# Substitutions in a nanobody designed against a Leptospira interrogans OmpA family protein

Target, an OmpA family protein from Leptospira interrogans: MFDHNSSELKQEAKLELKRIASVLKKYADREIRISGHTDNSGGEEYNRKLSRERALSVLKELRDEQGLEEKRMSYEGYGKSKPIADNSTIQGRQKNRRVDITIVME

Starting nanobody (VHH), numbered sequentially: EVQLVESGGGLVQPGRSLTLSCAASGFPVSLYLMGWYRQAPGKQRELVAAIDLFLRIIADSVKGRFTISRDNAKNSIYLQMNSLRPEDTALYYCAAGEDPENLRFDYWGQGTQVTVSS

Computed backbone of the complex, before any changes:
């Protein structure tokens, strides 16, 4: 989704966000939570800012390119505090450099 | 041949935690919509959580308490269930779908029972 130290969305991620937007539009009344994350490189404060910028990049793509209402979306950066993969490997760090999009279903 | 095998259910007291596992074979979990459903006696089956590449779905009744995760190397998904309540008592099913745009699940496991009781 992102390169190291970047909040710029890769083209492959933009294509996947288009597919996700189709799902999000079908559930138009639901809140959307956008959560940004980093690998374990760098300091806590820097990573919190970078992860928030990543979440904002996803929000902007969904709003501006896919037409989703901003009022439905909230975003937050978690820095390196919530890894989903082993930060000791290149592949694990790549997986942690991510944004998760969550729909809350009633 | 697609197979989904759940495990990790059991009898637990309120407030405790359980982790459910679902091992998949015949397809890679990384390429499919994966999810957990539950069905309590006398109730309709309901979606608990689902995971796709960047997308996650969580039922409002379990948000903050349950977390879905995926381990592509083990070709498995998990449901971490914290702060369990008696109303979480149900048969829990792992499910997989080929149509993520419609959130449609096509394959189902046999289920694993979770019972939350004093």
């Amino acid at each position: 989704m992102f390169d190291h130290n970047s909040s710029e969305l890769k083209q492959e991620a933009k294509l996947e966000l288009k597919r996700i937007a189709s799902v999000l539009k079908k559930y138009a009344d639901r809140e959307i939570r956008i959560s940004g994350h980093t690998d374990n490189s760098g300091g806590e404060e820097y990573n919190r800012k970078l992860s928030r910028e990543r979440a904002l990049s996803v929000l902007k793509e969904l709003r501006d390119e896919q037409g989703l209402e901003e009022k439905r979306m909230s975003y937050e950066g978690y820095g390196k505090s919530k890894p989903i993969a082993d930060n000791s490997t290149i592949q694990g760090r790549q997986k942690n450099r991510r944004v998760d999009i969550t729909i809350v279903m009633e | 041949e697609v197979q989904l095998v759940e495990s990790g259910g059991g009898l637990v007291q309120p407030g405790r935690s359980l982790t459910l596992s679902c091992a998949a074979s015949g397809f890679p979990v990384s390429l499919y919509l994966m999810g957990w459903y539950r069905q309590a006696p006398g109730k309709q089956r309901e979606l608990v959580a689902a995971i796709d590449l960047f997308l996650r779905i969580i039922a409002d009744s379990v948000k903050g308490r349950f977390t879905i995760s995926r381990d592509n190397a083990k070709n498995s998904i998990y449901l971490q269930m914290n702060s369990l309540r008696p109303e979480d008592t149900a048969l829990y099913y792992c499910a997989a779908g080929e149509d993520p745009e419609n959130l449609r699940f096509d394959y189902w496991g046999q289920g694993t029972q979770v019972t939350v009781s004093s």

All structures and effects on binding were computed, not measured, and reflect how a structure prediction model judged each interface.

## E101Y

Glu101 in the binder's CDR3 lay against target Ser22, hydrogen-bonding to it and, through the backbone, to Lys26. Tyrosine was predicted to be neutral, so the starting design remained the parent. Tyr101 kept the backbone bond, and both it and binder Pro100 met target Arg19, perhaps offsetting the lost Ser22 contacts.

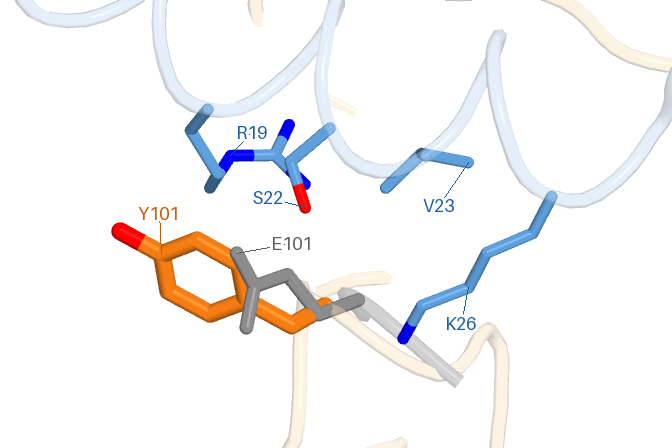
E101Y, with the old side chain gray, the new one orange, and target Arg19, Ser22, Val23 and Lys26 blue. Here and below, any dashes link polar atoms that lie close in one sampled model; the description keeps to bonds found in a majority of the models.

## E101V

The same glutamate, beside target Ser22 and Lys26, was changed to valine. This design ranked level with the parent and was not kept. Val101 only grazed target Ser22, Val23 and Lys26, suggesting that the glutamate's hydrogen bonds contributed little.

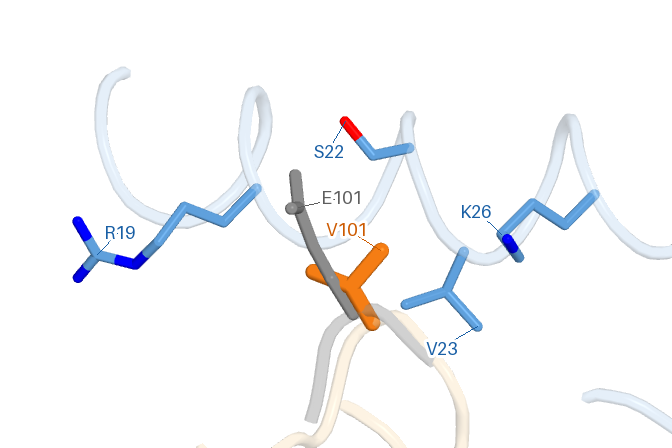
E101V beside target Arg19, Ser22, Val23 and Lys26.

## I57Q

Glutamine replaced CDR2 Ile57, which rested on the target strand residues Ile103 and Met105. The design was expected to be a much weaker binder. It could not be placed reliably on the target, but a polar amide probably suited this hydrophobic surface poorly.

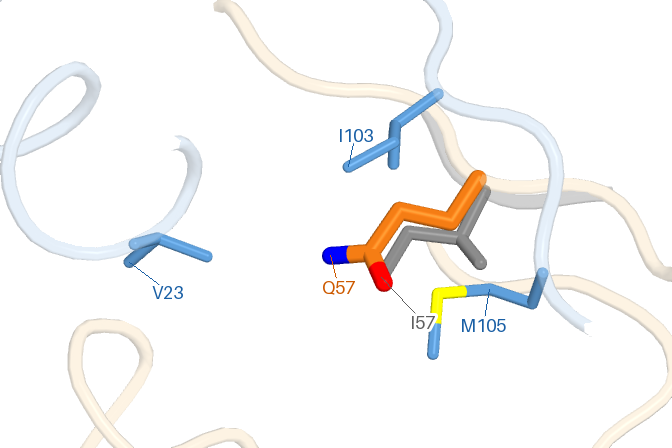
I57Q with target Val23, Ile103 and Met105.

## L55I

CDR2 Leu55, in contact with target Ile101 and Ile103, became isoleucine. The substitution was predicted to be strongly deleterious. No dependable binding mode emerged to explain this, although the residues are isomers, which suggests that side-chain shape mattered.

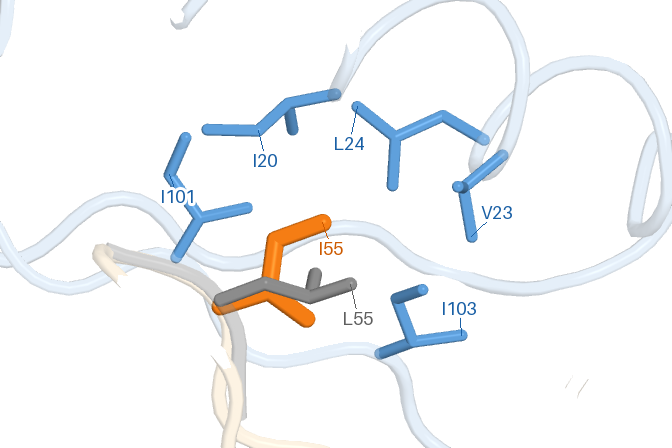
L55I among target Ile20, Val23, Leu24, Ile101 and Ile103.

## I57Y

Binder Ile57, lying against target Ile103 and Met105, was exchanged for tyrosine. The design ranked far worse than the parent. Its position on the target was uncertain, and the ring may have been too bulky for the site.

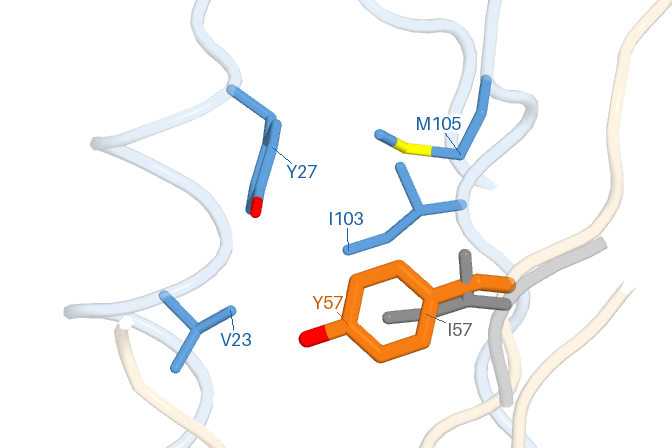
I57Y near target Val23, Tyr27, Ile103 and Met105.

## L55N and I57W

Binder Leu55 and Ile57, which together covered target Ile101, Ile103 and Met105, became asparagine and tryptophan. The pair was predicted to impair binding severely and yielded no reliable complex. Polarity at 55, bulk at 57 or both could have been responsible.

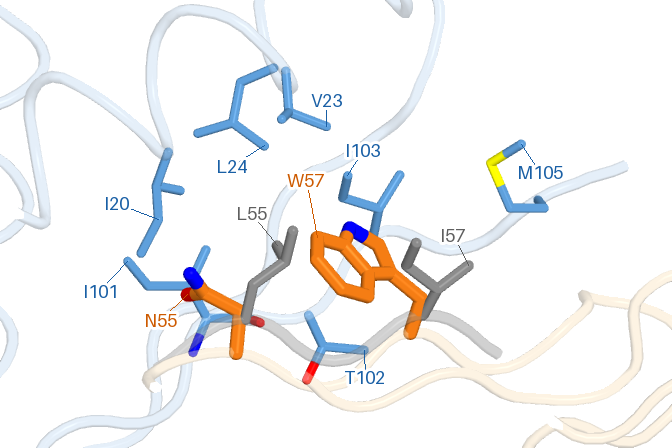
L55N and I57W laid onto the parent's pose, near target Ile101, Ile103 and Met105.

## F54W and L55R

Tryptophan replaced CDR2 Phe54, which touched target Met1, Ala13, Glu16 and Ile20, while arginine replaced Leu55 beside target Ile101 and Ile103. A much weaker binder was expected. The placement was too uncertain to assign contacts; a charge among hydrophobic residues or the larger ring may have interfered.

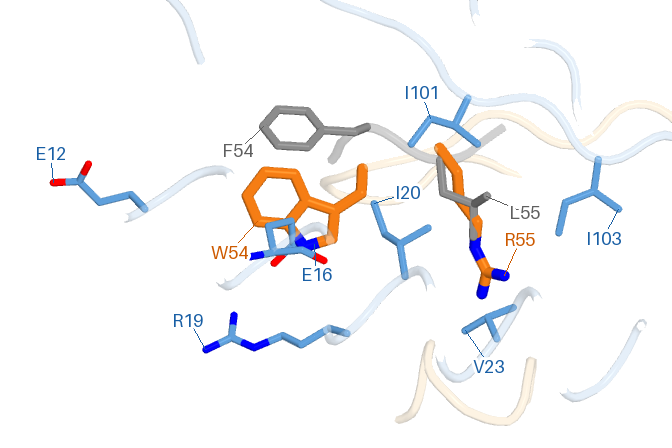
F54W and L55R laid onto the parent's pose, near target Glu16, Ile20, Ile101 and Ile103.

## F54L and L103K

Binder Phe54, against target Met1 and the adjacent helix, became leucine, and CDR3 Leu103, against target Val23 and Tyr27, became lysine. The design ranked worse. Leu54 retained target Met1 and Ile20 but lost Ala13 and Glu16, while Lys103 kept only Tyr27. Reduced packing at either site plausibly explained the decline.

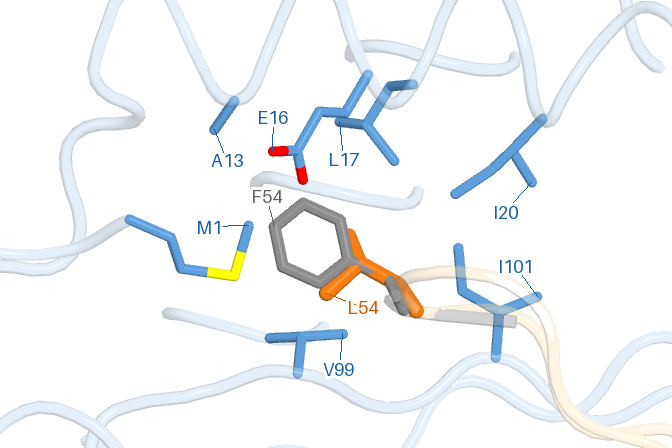
F54L with target Met1, Ala13, Glu16 and Ile20.

## R56I

CDR2 Arg56 formed a salt bridge with target Asp100 and touched Thr102, but sat near the target's like-charged Arg98. Isoleucine was predicted to improve binding, and this design became the parent. Ile56 packed against Asp100 and Thr102 and preserved the backbone hydrogen bonds to target Ile101 and Ile103. Relief of charge repulsion, along with isoleucine's preference for a strand conformation, may have outweighed the lost salt bridge.

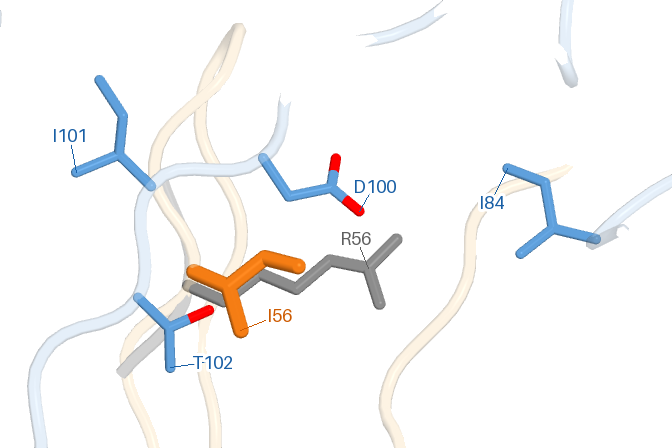
R56I beside target Ile84, Asp100, Ile101 and Thr102.

## I58H

CDR2 Ile58 leaned on target Val104 and made backbone hydrogen bonds with Ile103 and Met105. Histidine here was expected to hurt. The backbone bonds survived but the Val104 contact did not, implying that hydrophobic packing added to the strand pairing.

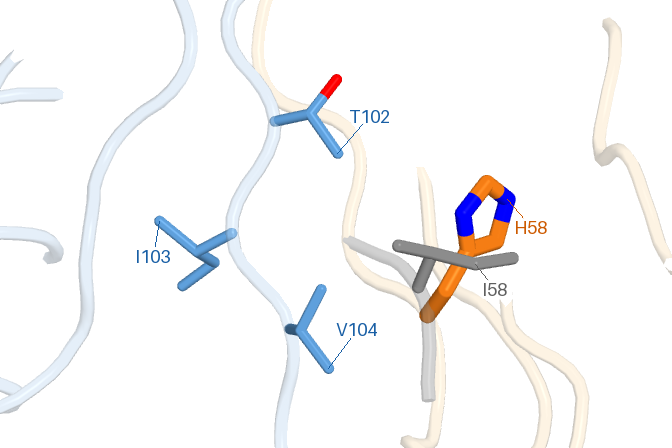
I58H with target Thr102, Ile103 and Val104.

## L53W and E101L

Tryptophan replaced CDR2 Leu53, which touched target Glu16 and Arg19, and leucine replaced binder Glu101, whose backbone bonded to target Lys26. Together they were predicted to be neutral, leaving the parent unchanged. Trp53 contacted only Glu16, whereas Leu101 spread over target Ser22, Val23 and Lys26. Binder Asp60 also approached the like-charged target Glu106, so gains and losses may have cancelled.

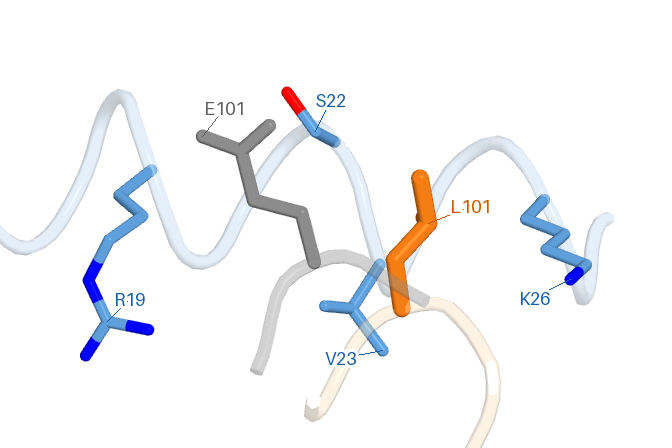
E101L near target Arg19, Ser22, Val23 and Lys26.

## I57V and E101L

Binder Ile57, on target Ile103 and Met105, was shortened to valine, and Glu101, beside target Lys26, again became leucine. The design ranked about the same and was not adopted. Val57 held the isoleucine's contacts and Leu101 met target Ser22. A compact, branched hydrophobic residue apparently sufficed at 57.

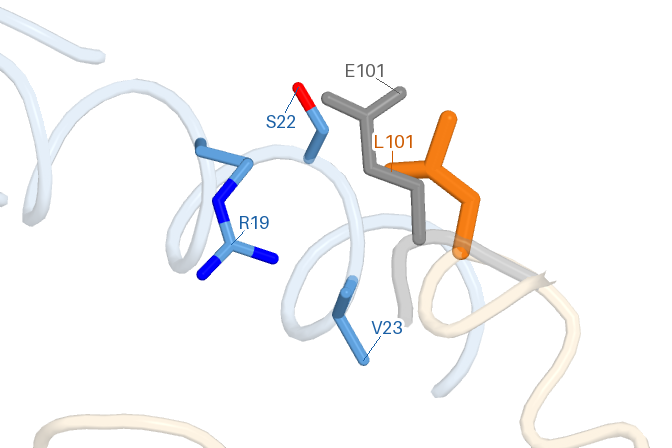
E101L with target Arg19, Ser22 and Val23.

## P100S and N102L

In CDR3, Pro100 brushed target Val23 and Asn102 hydrogen-bonded to target Lys26. Changing them to serine and leucine was predicted to impair binding. Ser100 gained a hydrogen bond to target Arg19, but Leu102 scarcely reached Lys26. The lost bond or a more flexible loop could have been the cause.

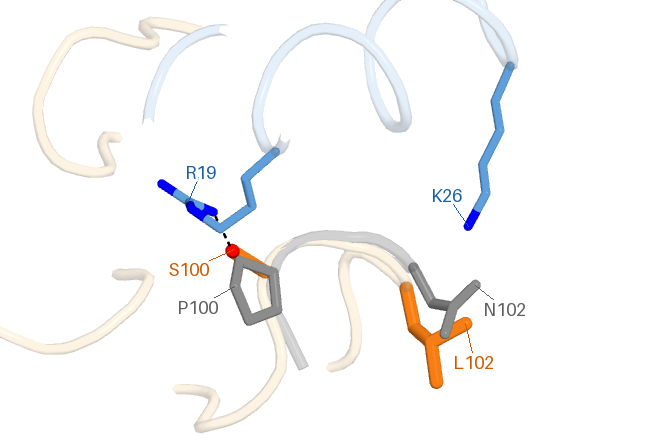
P100S and N102L beside target Arg19 and Lys26.

## I56V and I57Y

Valine replaced binder Ile56, on target Asp100 and Thr102, and tyrosine replaced Ile57, on target Ile103 and Met105. The combination ranked far worse. Val56 lost Asp100, while Tyr57 kept its partners and added target Tyr27, which binder Leu103 no longer touched. Since I57Y alone had also ranked far worse, crowding by the ring seemed likely, although valine may have contributed.

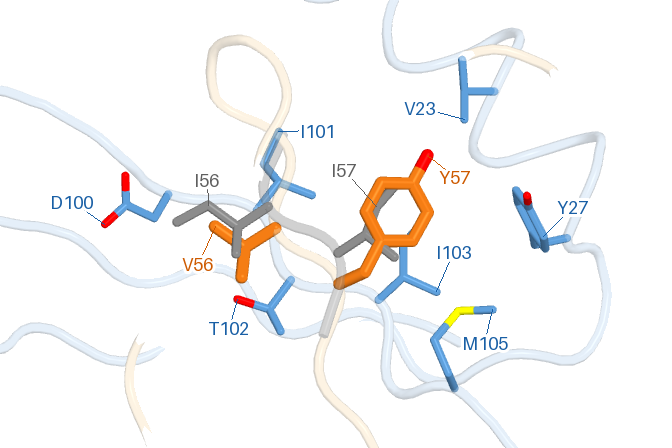
I56V and I57Y with target Tyr27, Asp100, Thr102, Ile103 and Met105.

## L53W and F54S

Binder Leu53, against target Glu16 and Arg19, became tryptophan, while Phe54, against target Met1, Glu16 and Ile20, became serine. The design was expected to be a stronger binder and became the parent, retaining R56I.

Trp53 covered target Met1, Ala13, Glu16, Leu17 and Ile20, largely taking over the phenylalanine's site. Ser54 kept the backbone bond to target Ile101 and added a hydrogen bond to the backbone of Val99. Because Trp53 had reached only Glu16 when Phe54 was present, the small serine probably made room for it, though neither substitution was tested alone.

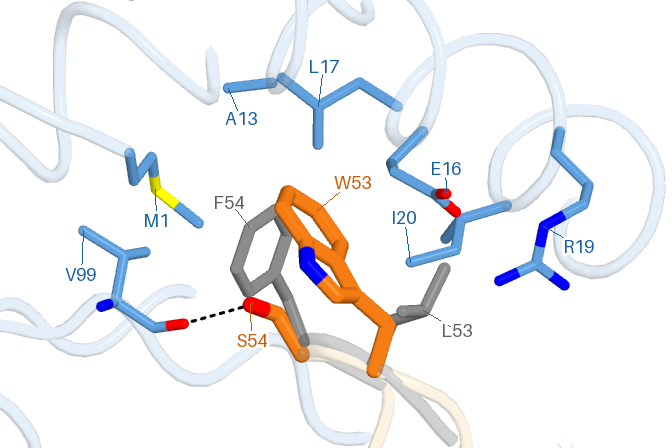
L53W and F54S among target Met1, Ala13, Glu16, Leu17, Ile20 and Val99.

## D52E and P100D

CDR2 Asp52, salt-bridged to target Arg19, was lengthened to glutamate, and binder Pro100, lightly touching target Arg19 and Val23, became aspartate. The pair was predicted to be deleterious. Asp100 of the binder took over the salt bridge, Glu52 had no stable partner, and binder Leu55 lost contact with target Ile101. Relocating the bridge may have disturbed CDR2 packing.

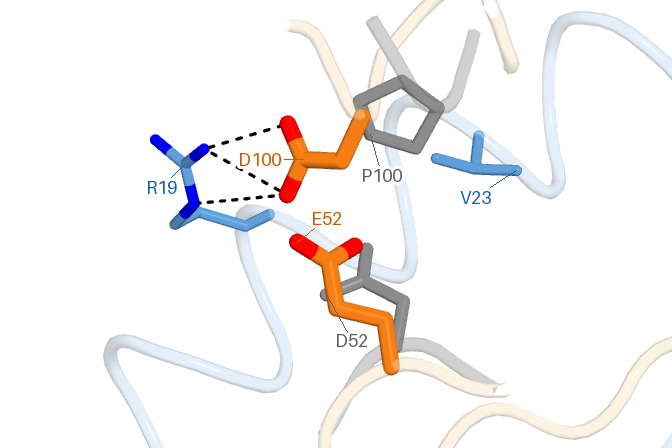
D52E and P100D near target Arg19 and Val23.

## I56R

Binder Ile56, against target Asp100 and Thr102, was returned to arginine. The reversion was expected to hurt greatly. Arg56 regained the Asp100 salt bridge, but lost Thr102 and again lay near target Arg98. As before, the bridge seemed not to compensate for a positive charge in this setting.

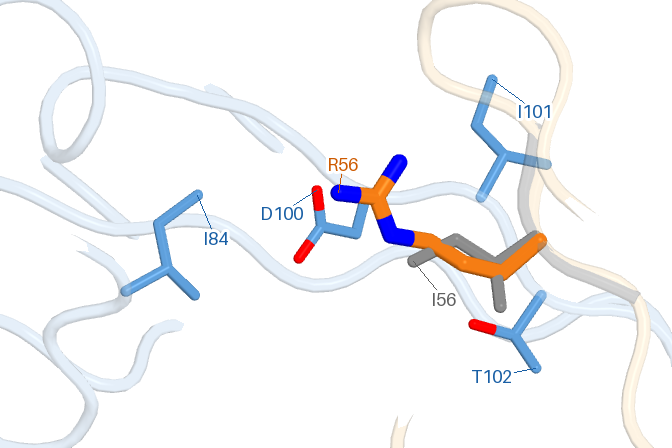
I56R beside target Ile84, Asp100, Ile101 and Thr102.

## D52S

Serine replaced binder Asp52, the salt-bridge partner of target Arg19. The substitution was predicted to be neutral and was not carried forward. Ser52 made no lasting contact, and binder Trp53 exchanged target Met1, Ala13 and Leu17 for Arg19. New hydrogen bonds from binder Ser54 to target Glu16 may have balanced these losses.

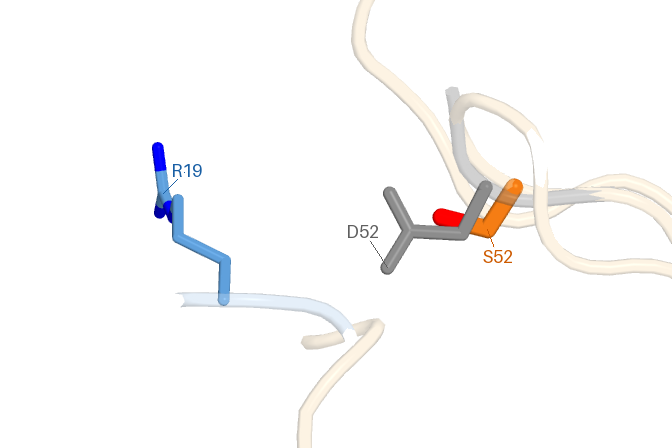
D52S with target Arg19.

## L53W, F54S and R56I combined

The best design carried these three CDR2 substitutions, ranked far better than the starting nanobody and had a confidently predicted interface.

Final sequence: EVQLVESGGGLVQPGRSLTLSCAASGFPVSLYLMGWYRQAPGKQRELVAAIDWSLIIIADSVKGRFTISRDNAKNSIYLQMNSLRPEDTALYYCAAGEDPENLRFDYWGQGTQVTVSS

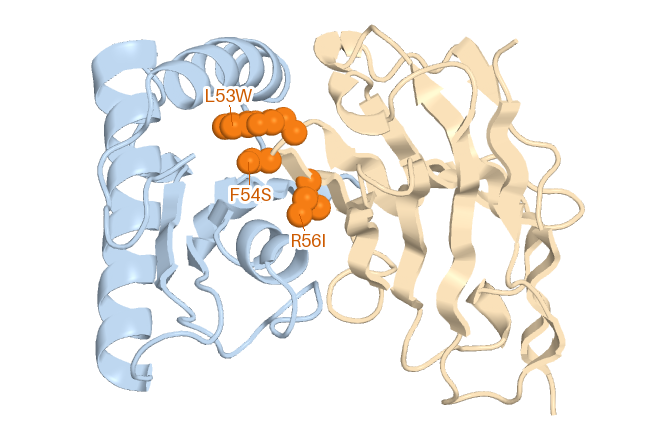
The final complex, with the target pale blue, the binder pale orange and the L53W, F54S and R56I side chains as orange spheres.

Overall, the predictions favored a CDR2 whose backbone paired with the target strand from Ile101 to Met105, using leucine at binder position 55, isoleucine at 56 and 58, and isoleucine or valine at 57. They also favored an aromatic ring on the patch around target Met1 and Ile20, best supplied by Trp53 beside a small, polar Ser54. In the binder, position 101 tolerated varied side chains and 52 accepted serine, while support for keeping Pro100, Asn102 and Leu103 came only from paired substitutions. The predictions argued against isoleucine at 55, arginine at 56, glutamine or large rings at 57 and histidine at 58, and, less directly, against polar or charged residues at 55.